# Side-chain swaps in a minibinder against a heme NO-binding domain-containing protein

The target is a heme NO-binding domain-containing protein from Haliscomenobacter sp.

Target sequence: MKGIIFTHFFEMVETEFGDETVEILIDSTETSTKGVYTSAGNYPPQDIFNLVTSLSQISQLPQAALYRHFGKYLFAGLYSNYSIFPPKALKNSFSFLDSLNDYIHSDVYKLYPDAELPHFSTQYRDEQKMVLVYQSNRRMSDLAFGLIEGCLAHFGEKASIEVEFLKEDGSEVLFTIKLNSGEN

Starting minibinder sequence: FFSNFTEEERAAARRYVVNKFFEFREKELSVRDAFLDIIETFTDEKALELHLEAFEDVYVKMFYADIADV

All structures and binding effects here are model predictions, and experiments might show something different.

## 1. F63Y

F63Y, in the binder's third helix, underperformed the starting design in silico. The swap added a hydroxyl to an aromatic ring, but neither sequence could be placed reliably on the target, so contacts could not explain the difference. The starting sequence remained the working design.

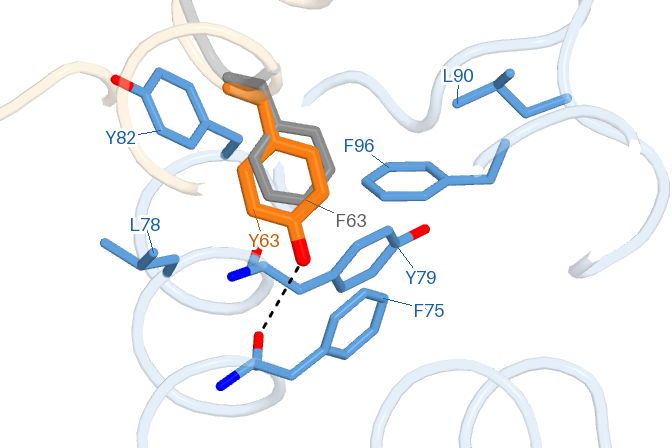
F63Y near target L78, Y79, Y82 and F96, with the old side chain in gray, the new one in orange and target residues in blue. Only one of the repeated predictions is pictured each time, with dashes for its possible hydrogen bonds; the description keeps to bonds found in a majority of the models.

## 2. V60T and K61M

With V60T and K61M, neighbors in helix 3, computed binding went up sharply. The binder now had a well-defined pose. Its T60 hydrogen-bonded to the backbone of target K88 and lay against K88 and Y103, while M61 rested on target D107 and L111.

Threonine keeps valine's branched shape but adds a hydrogen-bonding group, and methionine offers lysine's reach without the charge, which plausibly suits a leucine neighbor. Neither swap was tested alone, and both were carried into the working design.

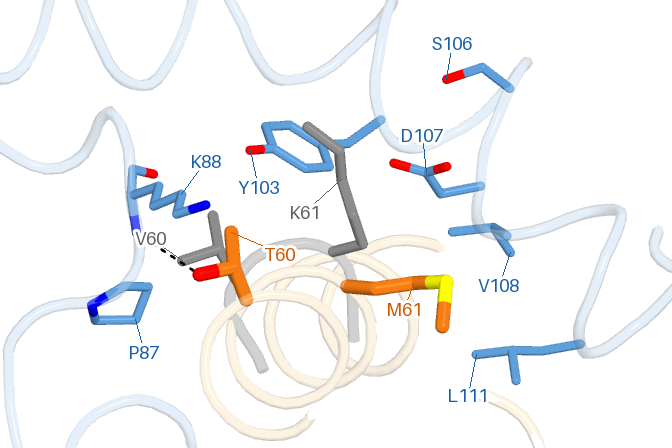
V60T and K61M beside target K88, Y103, D107 and L111.

## 3. E28D and D57E

Combining E28D, in the loop after helix 1, with D57E in helix 3 gave a poorer predicted binder. Binder E28 had hydrogen-bonded to both the side chain and backbone of target S39, whereas aspartate, one methylene shorter, only grazed it. The longer E57 lost the salt bridge D57 had made with target K88, and binder T60 lost its backbone bond there. Either swap could have been responsible, and neither was kept.

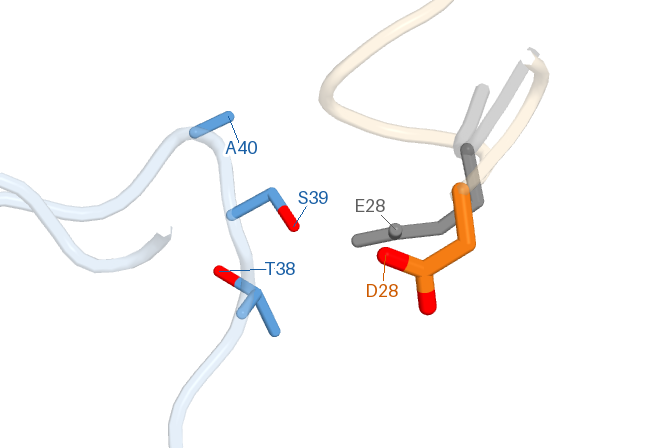
E28D next to target T38, S39 and A40.

## 4. E28D and Y59K

The modelled interface deteriorated when E28D was paired with Y59K in helix 3. Binder D28 again fell short of the hydrogen bonds to target S39. Binder Y59 had bonded to the target backbone from Y82 through F85 and also touched I84 and P87; lysine retained only contact with Y82 and F85. The binder's polar links to target K88 went too. Lost hydrogen bonding at both swapped sites was a likely cause, and the pair was dropped.

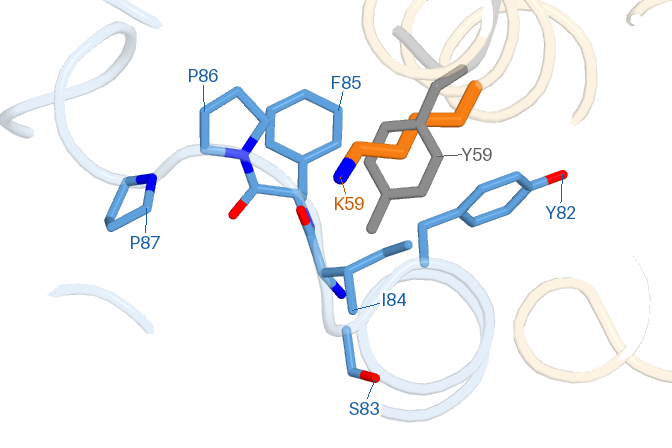
Y59K along the target stretch from Y82 to P87.

## 5. R25K and D69E

R25K in helix 1 and D69E at the end of helix 3 were together predicted to destabilize the complex severely, leaving no dependable pose. Binder R25 had lain over target S39 and A40 and hydrogen-bonded to Y82. Binder D69 had nestled against target M1, K2 and I5, with salt bridges to K2 and R138. Both swaps preserved charge, which suggested that reach or hydrogen-bond geometry mattered at one site or both. The working design stood.

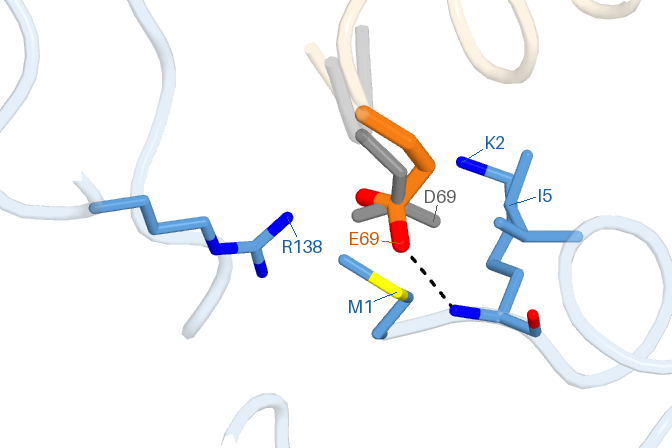
D69E among target M1, K2, I5 and R138.

## 6. R32F and F55W

The variant with R32F in helix 2 and F55W in helix 3 was a much poorer predicted binder and was discarded. Binder R32 had leaned on target I84, and F55 on I84 and F85. More aromatic surface might seem to suit these nonpolar loop residues, yet the model could no longer settle on a binding mode. A rigid ring replacing flexible arginine, or the bulkier indole, may have fitted badly.

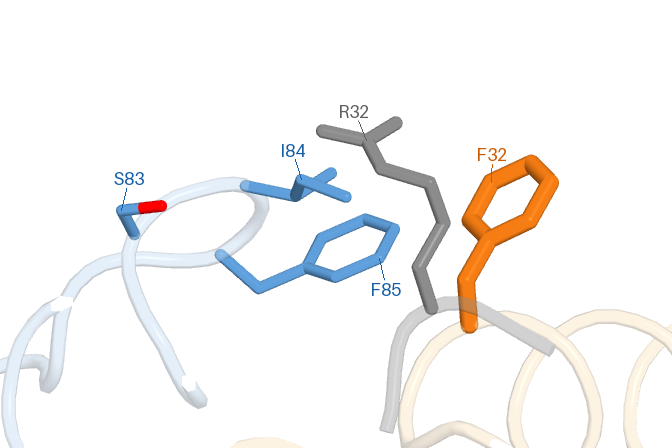
R32F beside target S83, I84 and F85.

## 7. I67L

Computed binding went down with I67L, near the end of helix 3. Leucine touched target L78 and F96 just as isoleucine had. The losses lay further away: binder D57 and T60 gave up their polar bonds to target K88, and Y59 left P87. Moving the side-chain branch may have subtly reseated the helix, though the local contacts showed no cause. Isoleucine stayed.

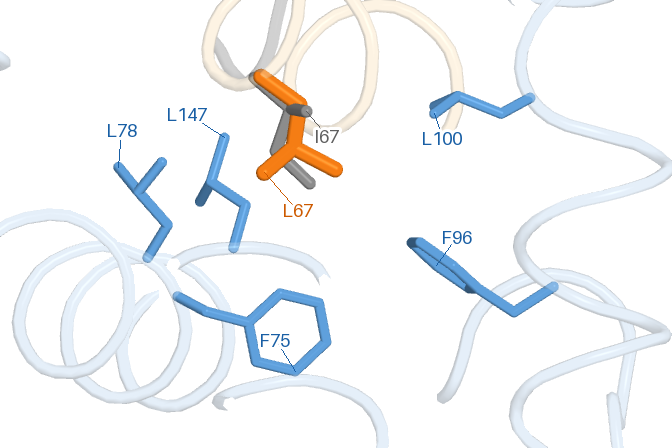
I67L among target F75, L78, F96, L100 and L147.

## 8. F63P

F63P underperformed by a wide margin in silico. Binder F63 had sat among target Y79, Y82, P87, L90 and F96, with its backbone hydrogen-bonded to Y82, and the variant had no credible docked position. Proline removes the aromatic ring and also lacks the amide hydrogen a helix needs, so it probably both emptied this pocket and distorted helix 3. It was not retained.

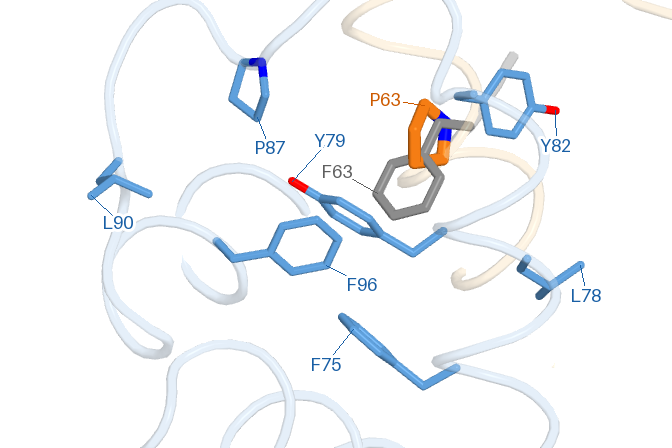
F63P surrounded by target Y79, Y82, P87, L90 and F96.

## 9. H51F

H51F, earlier in helix 3, made the design a poorer predicted binder. Neither histidine nor phenylalanine held a lasting contact with the target. Elsewhere, binder V31, F35 and Y64 gained contacts, while F55, E56 and Y59 each lost some with the target's I84–P87 loop. Any effect was presumably indirect, and these shifts did not clearly account for it. H51 was kept.

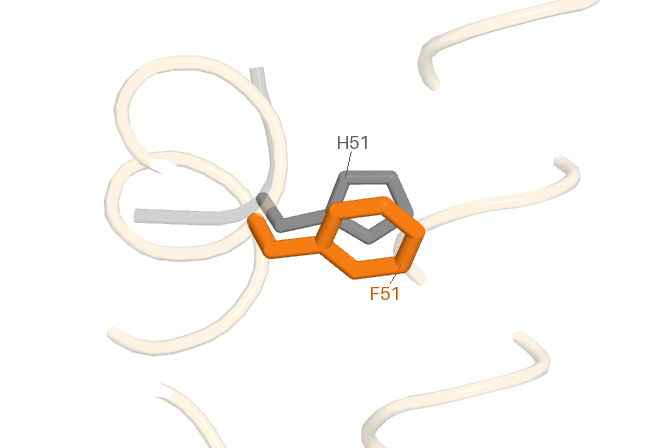
H51F, with no target residue near enough to be drawn.

## 10. F55Y and D69L

Swapping in F55Y and D69L, both in helix 3, sent computed binding steeply down. The pose became uncertain. Leucine could not reproduce the salt bridges from binder D69 to target K2 and R138, while tyrosine added a hydroxyl to the ring that had met target I84 and F85. Losing the carboxylate was the more obvious chemical cost, but the paired variant could not establish that. Both swaps were set aside.

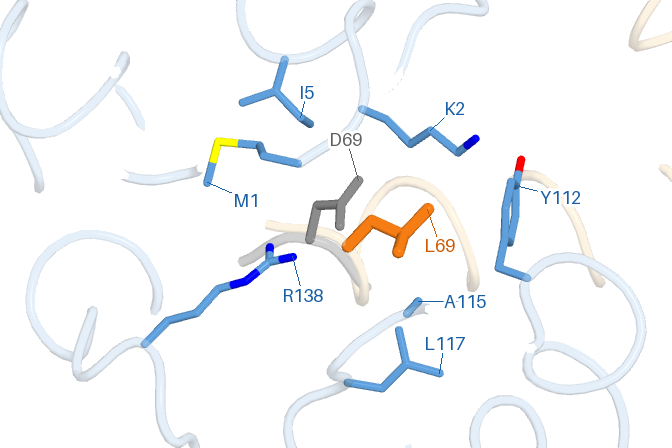
D69L near target M1, K2, I5 and R138.

## 11. F22Q and A65S

F22Q in helix 1, together with A65S in helix 3, caused the modelled interface to deteriorate badly. Binder F22 and A65 had both touched target Y112; A65 also met V108 and bonded through its backbone to K2. Both replacements put polar groups against a largely nonpolar surface, which may be why no convincing complex emerged. The working design was unchanged.

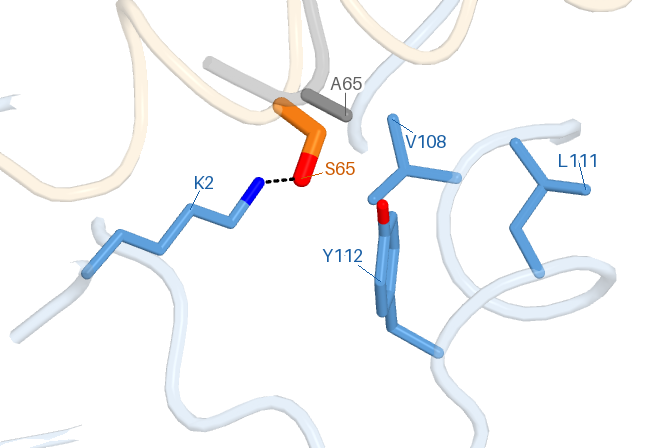
A65S beside target K2, V108, L111 and Y112.

## 12. D57T and V70N

D57T in helix 3 and V70N at the binder's C-terminus were predicted to destabilize the complex greatly. The variant could not be docked with any certainty. Threonine lacked the charge that had paired binder D57 with target K88, and asparagine brought a polar amide where V70 had tucked against target F120, L143 and L147. Burying that amide could be costly, although its effect was not isolated. Neither swap went forward.

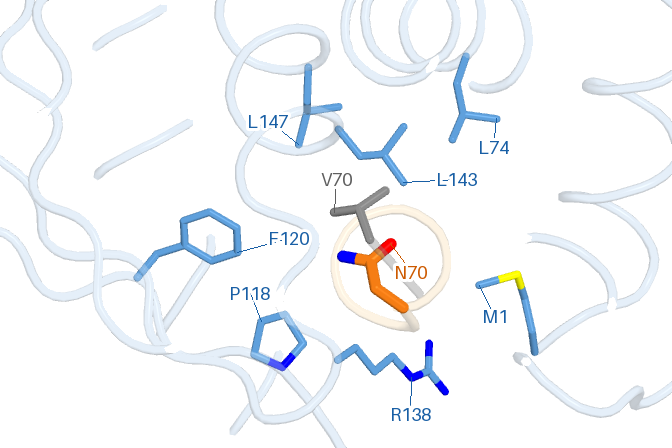
V70N near target F120, L143 and L147, with the variant superimposed on the earlier design's pose.

## 13. F63Y

F63Y, this time in the design carrying T60 and M61, gave a far poorer predicted binder. The well-defined pose was lost, and with it the fit of binder F63 among target Y79, Y82, P87, L90 and F96. Tyrosine differs only by a hydroxyl, so the pocket probably lacked either room or a hydrogen-bond partner for it. Phenylalanine, which had also fared better than proline, remained.

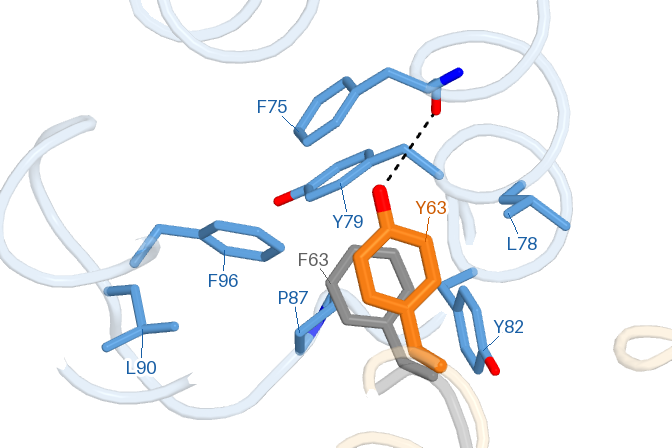
F63Y among target Y79, Y82, P87, L90 and F96.

## 14. Y64T

Computed binding fell heavily with Y64T in helix 3. Binder Y64 had spread its ring across target F96, L100 and Y103, and with threonine the binder's placement became unreliable. A short, branched side chain could hardly cover the same hydrophobic patch, and threonine is also a mediocre helix former. The tyrosine was retained.

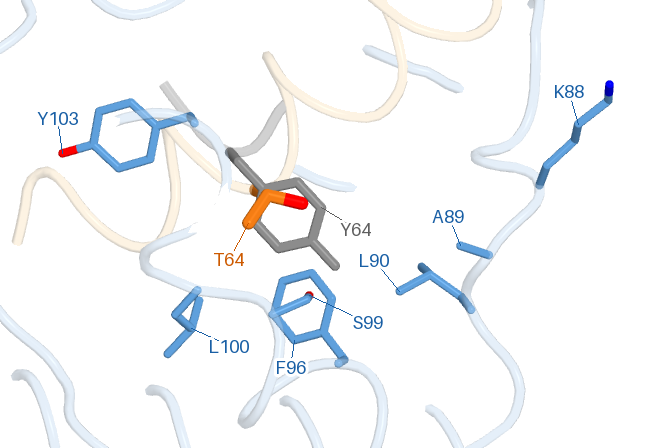
Y64T facing target F96, S99, L100 and Y103.

## 15. D57E and Y59N

D57E and Y59N, both in helix 3, outperformed the working design by a large margin in silico. Binder N59 kept hydrogen bonds to the backbone of target Y82 and F85 while covering less of the loop than tyrosine. Binder E57 held no lasting target contact, and both the K88 salt bridge and T60's bond to that residue disappeared. Binder F21, F35 and M61 gained contacts with target Y82, F85 and K110, respectively.

The compact amide may have let the binder seat better while still satisfying the loop backbone, to which lysine had made no hydrogen bonds. D57E had also appeared in a losing pair, but neither swap was isolated. Both were carried forward, and the polar links to target K88 were evidently dispensable in this setting.

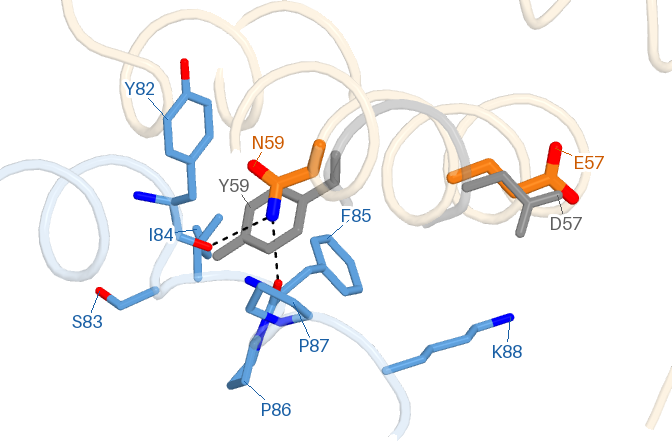
D57E and Y59N along the target stretch from Y82 to K88.

## 16. E28L

The modelled interface deteriorated with E28L in the loop after helix 1. Leucine could not replace the hydrogen bonds from binder E28 to target S39 and made no persistent contact of its own. A new contact between binder T60 and target P87 did not make up the loss. Taken with the aspartate variants, this suggested that the site needed both glutamate's reach and its polar tip. E28 stayed.

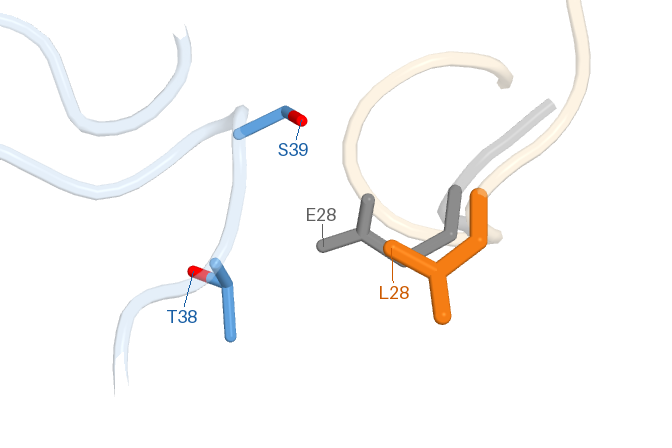
E28L next to target T38 and S39.

## 17. M62F

M62F in helix 3 was predicted to stabilize the complex. Phenylalanine met the same target residues as methionine had, Y82 and L111. Nearby, binder F22 gained contact with target L111, while F21 parted from Y82. With the partners unchanged, the gain may have come from a broader, more rigid side chain filling the space between them better. The swap joined the working design.

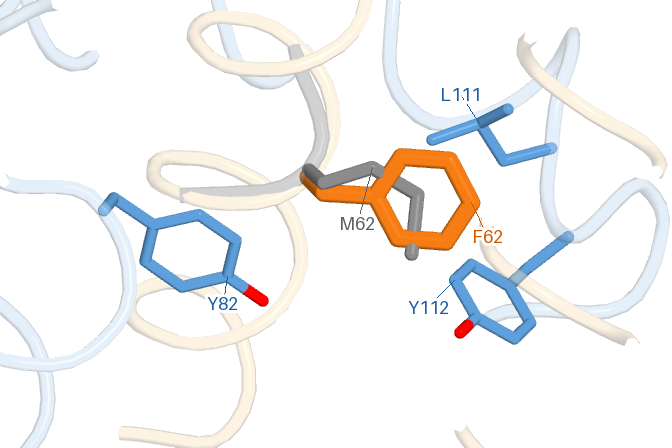
M62F beside target Y82, L111 and Y112.

## 18. F55H and E56R

The adjacent helix 3 swaps F55H and E56R produced a much poorer predicted binder. Both new residues still touched target F85, and the only contact lost was the hydrogen bond from binder Y64 to target S99. Histidine is less hydrophobic than phenylalanine, and arginine reversed a charge near target K88, but the contacts did little to explain so large a drop. The pair was not adopted.

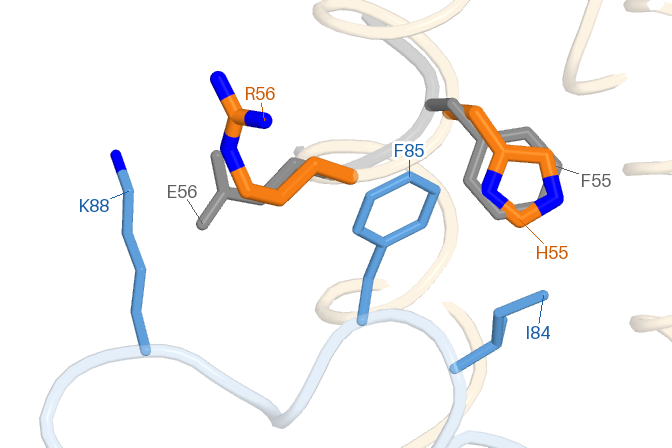
F55H and E56R near target I84, F85 and K88.

## What the predictions favor

The best design came from variant 17 and carried D57E, Y59N, V60T, K61M and M62F. It had a well-defined modelled interface and far outperformed the starting design in silico.

Final sequence: FFSNFTEEERAAARRYVVNKFFEFREKELSVRDAFLDIIETFTDEKALELHLEAFEEVNTMFFYADIADV

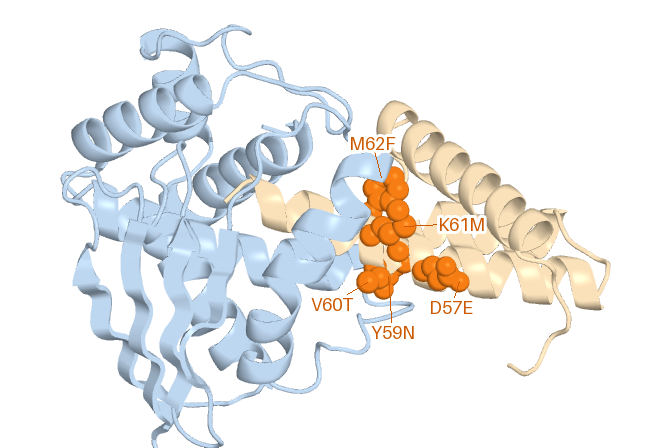
The final complex, with the target in pale blue, the binder in pale orange and the side chains that differ from the start as orange spheres.

The predictions favor an interface built around the hydrophobic face of binder helix 3. They prefer phenylalanine at 62, between target Y82 and L111, and at 63, against target L78, Y79, Y82, P87 and F96. Position 64 suits a large aromatic that covers target F96, L100 and Y103, with tyrosine also bonding to S99. At 67, isoleucine is preferred to leucine beside target F96.

Around this core, the models favor polar groups of the right length, most clearly binder E28 reaching target S39. Support for the rest comes from paired swaps and is less certain: N59 against the backbone of target Y82 and F85, R25 bonding to target Y82 and Y112, and D69 between target K2 and R138. The same caution applies to binder T60 and M61 by target Y103 and L111, and to nonpolar side chains at binder 22, 55, 65 and 70.

The predictions argue against a hydroxyl or proline at binder position 63, a small residue at 64 and a greasy one at 28. Swaps that merely preserve charge or hydrophobicity are not reliably tolerated, and a salt bridge to target K88 does not appear to be required.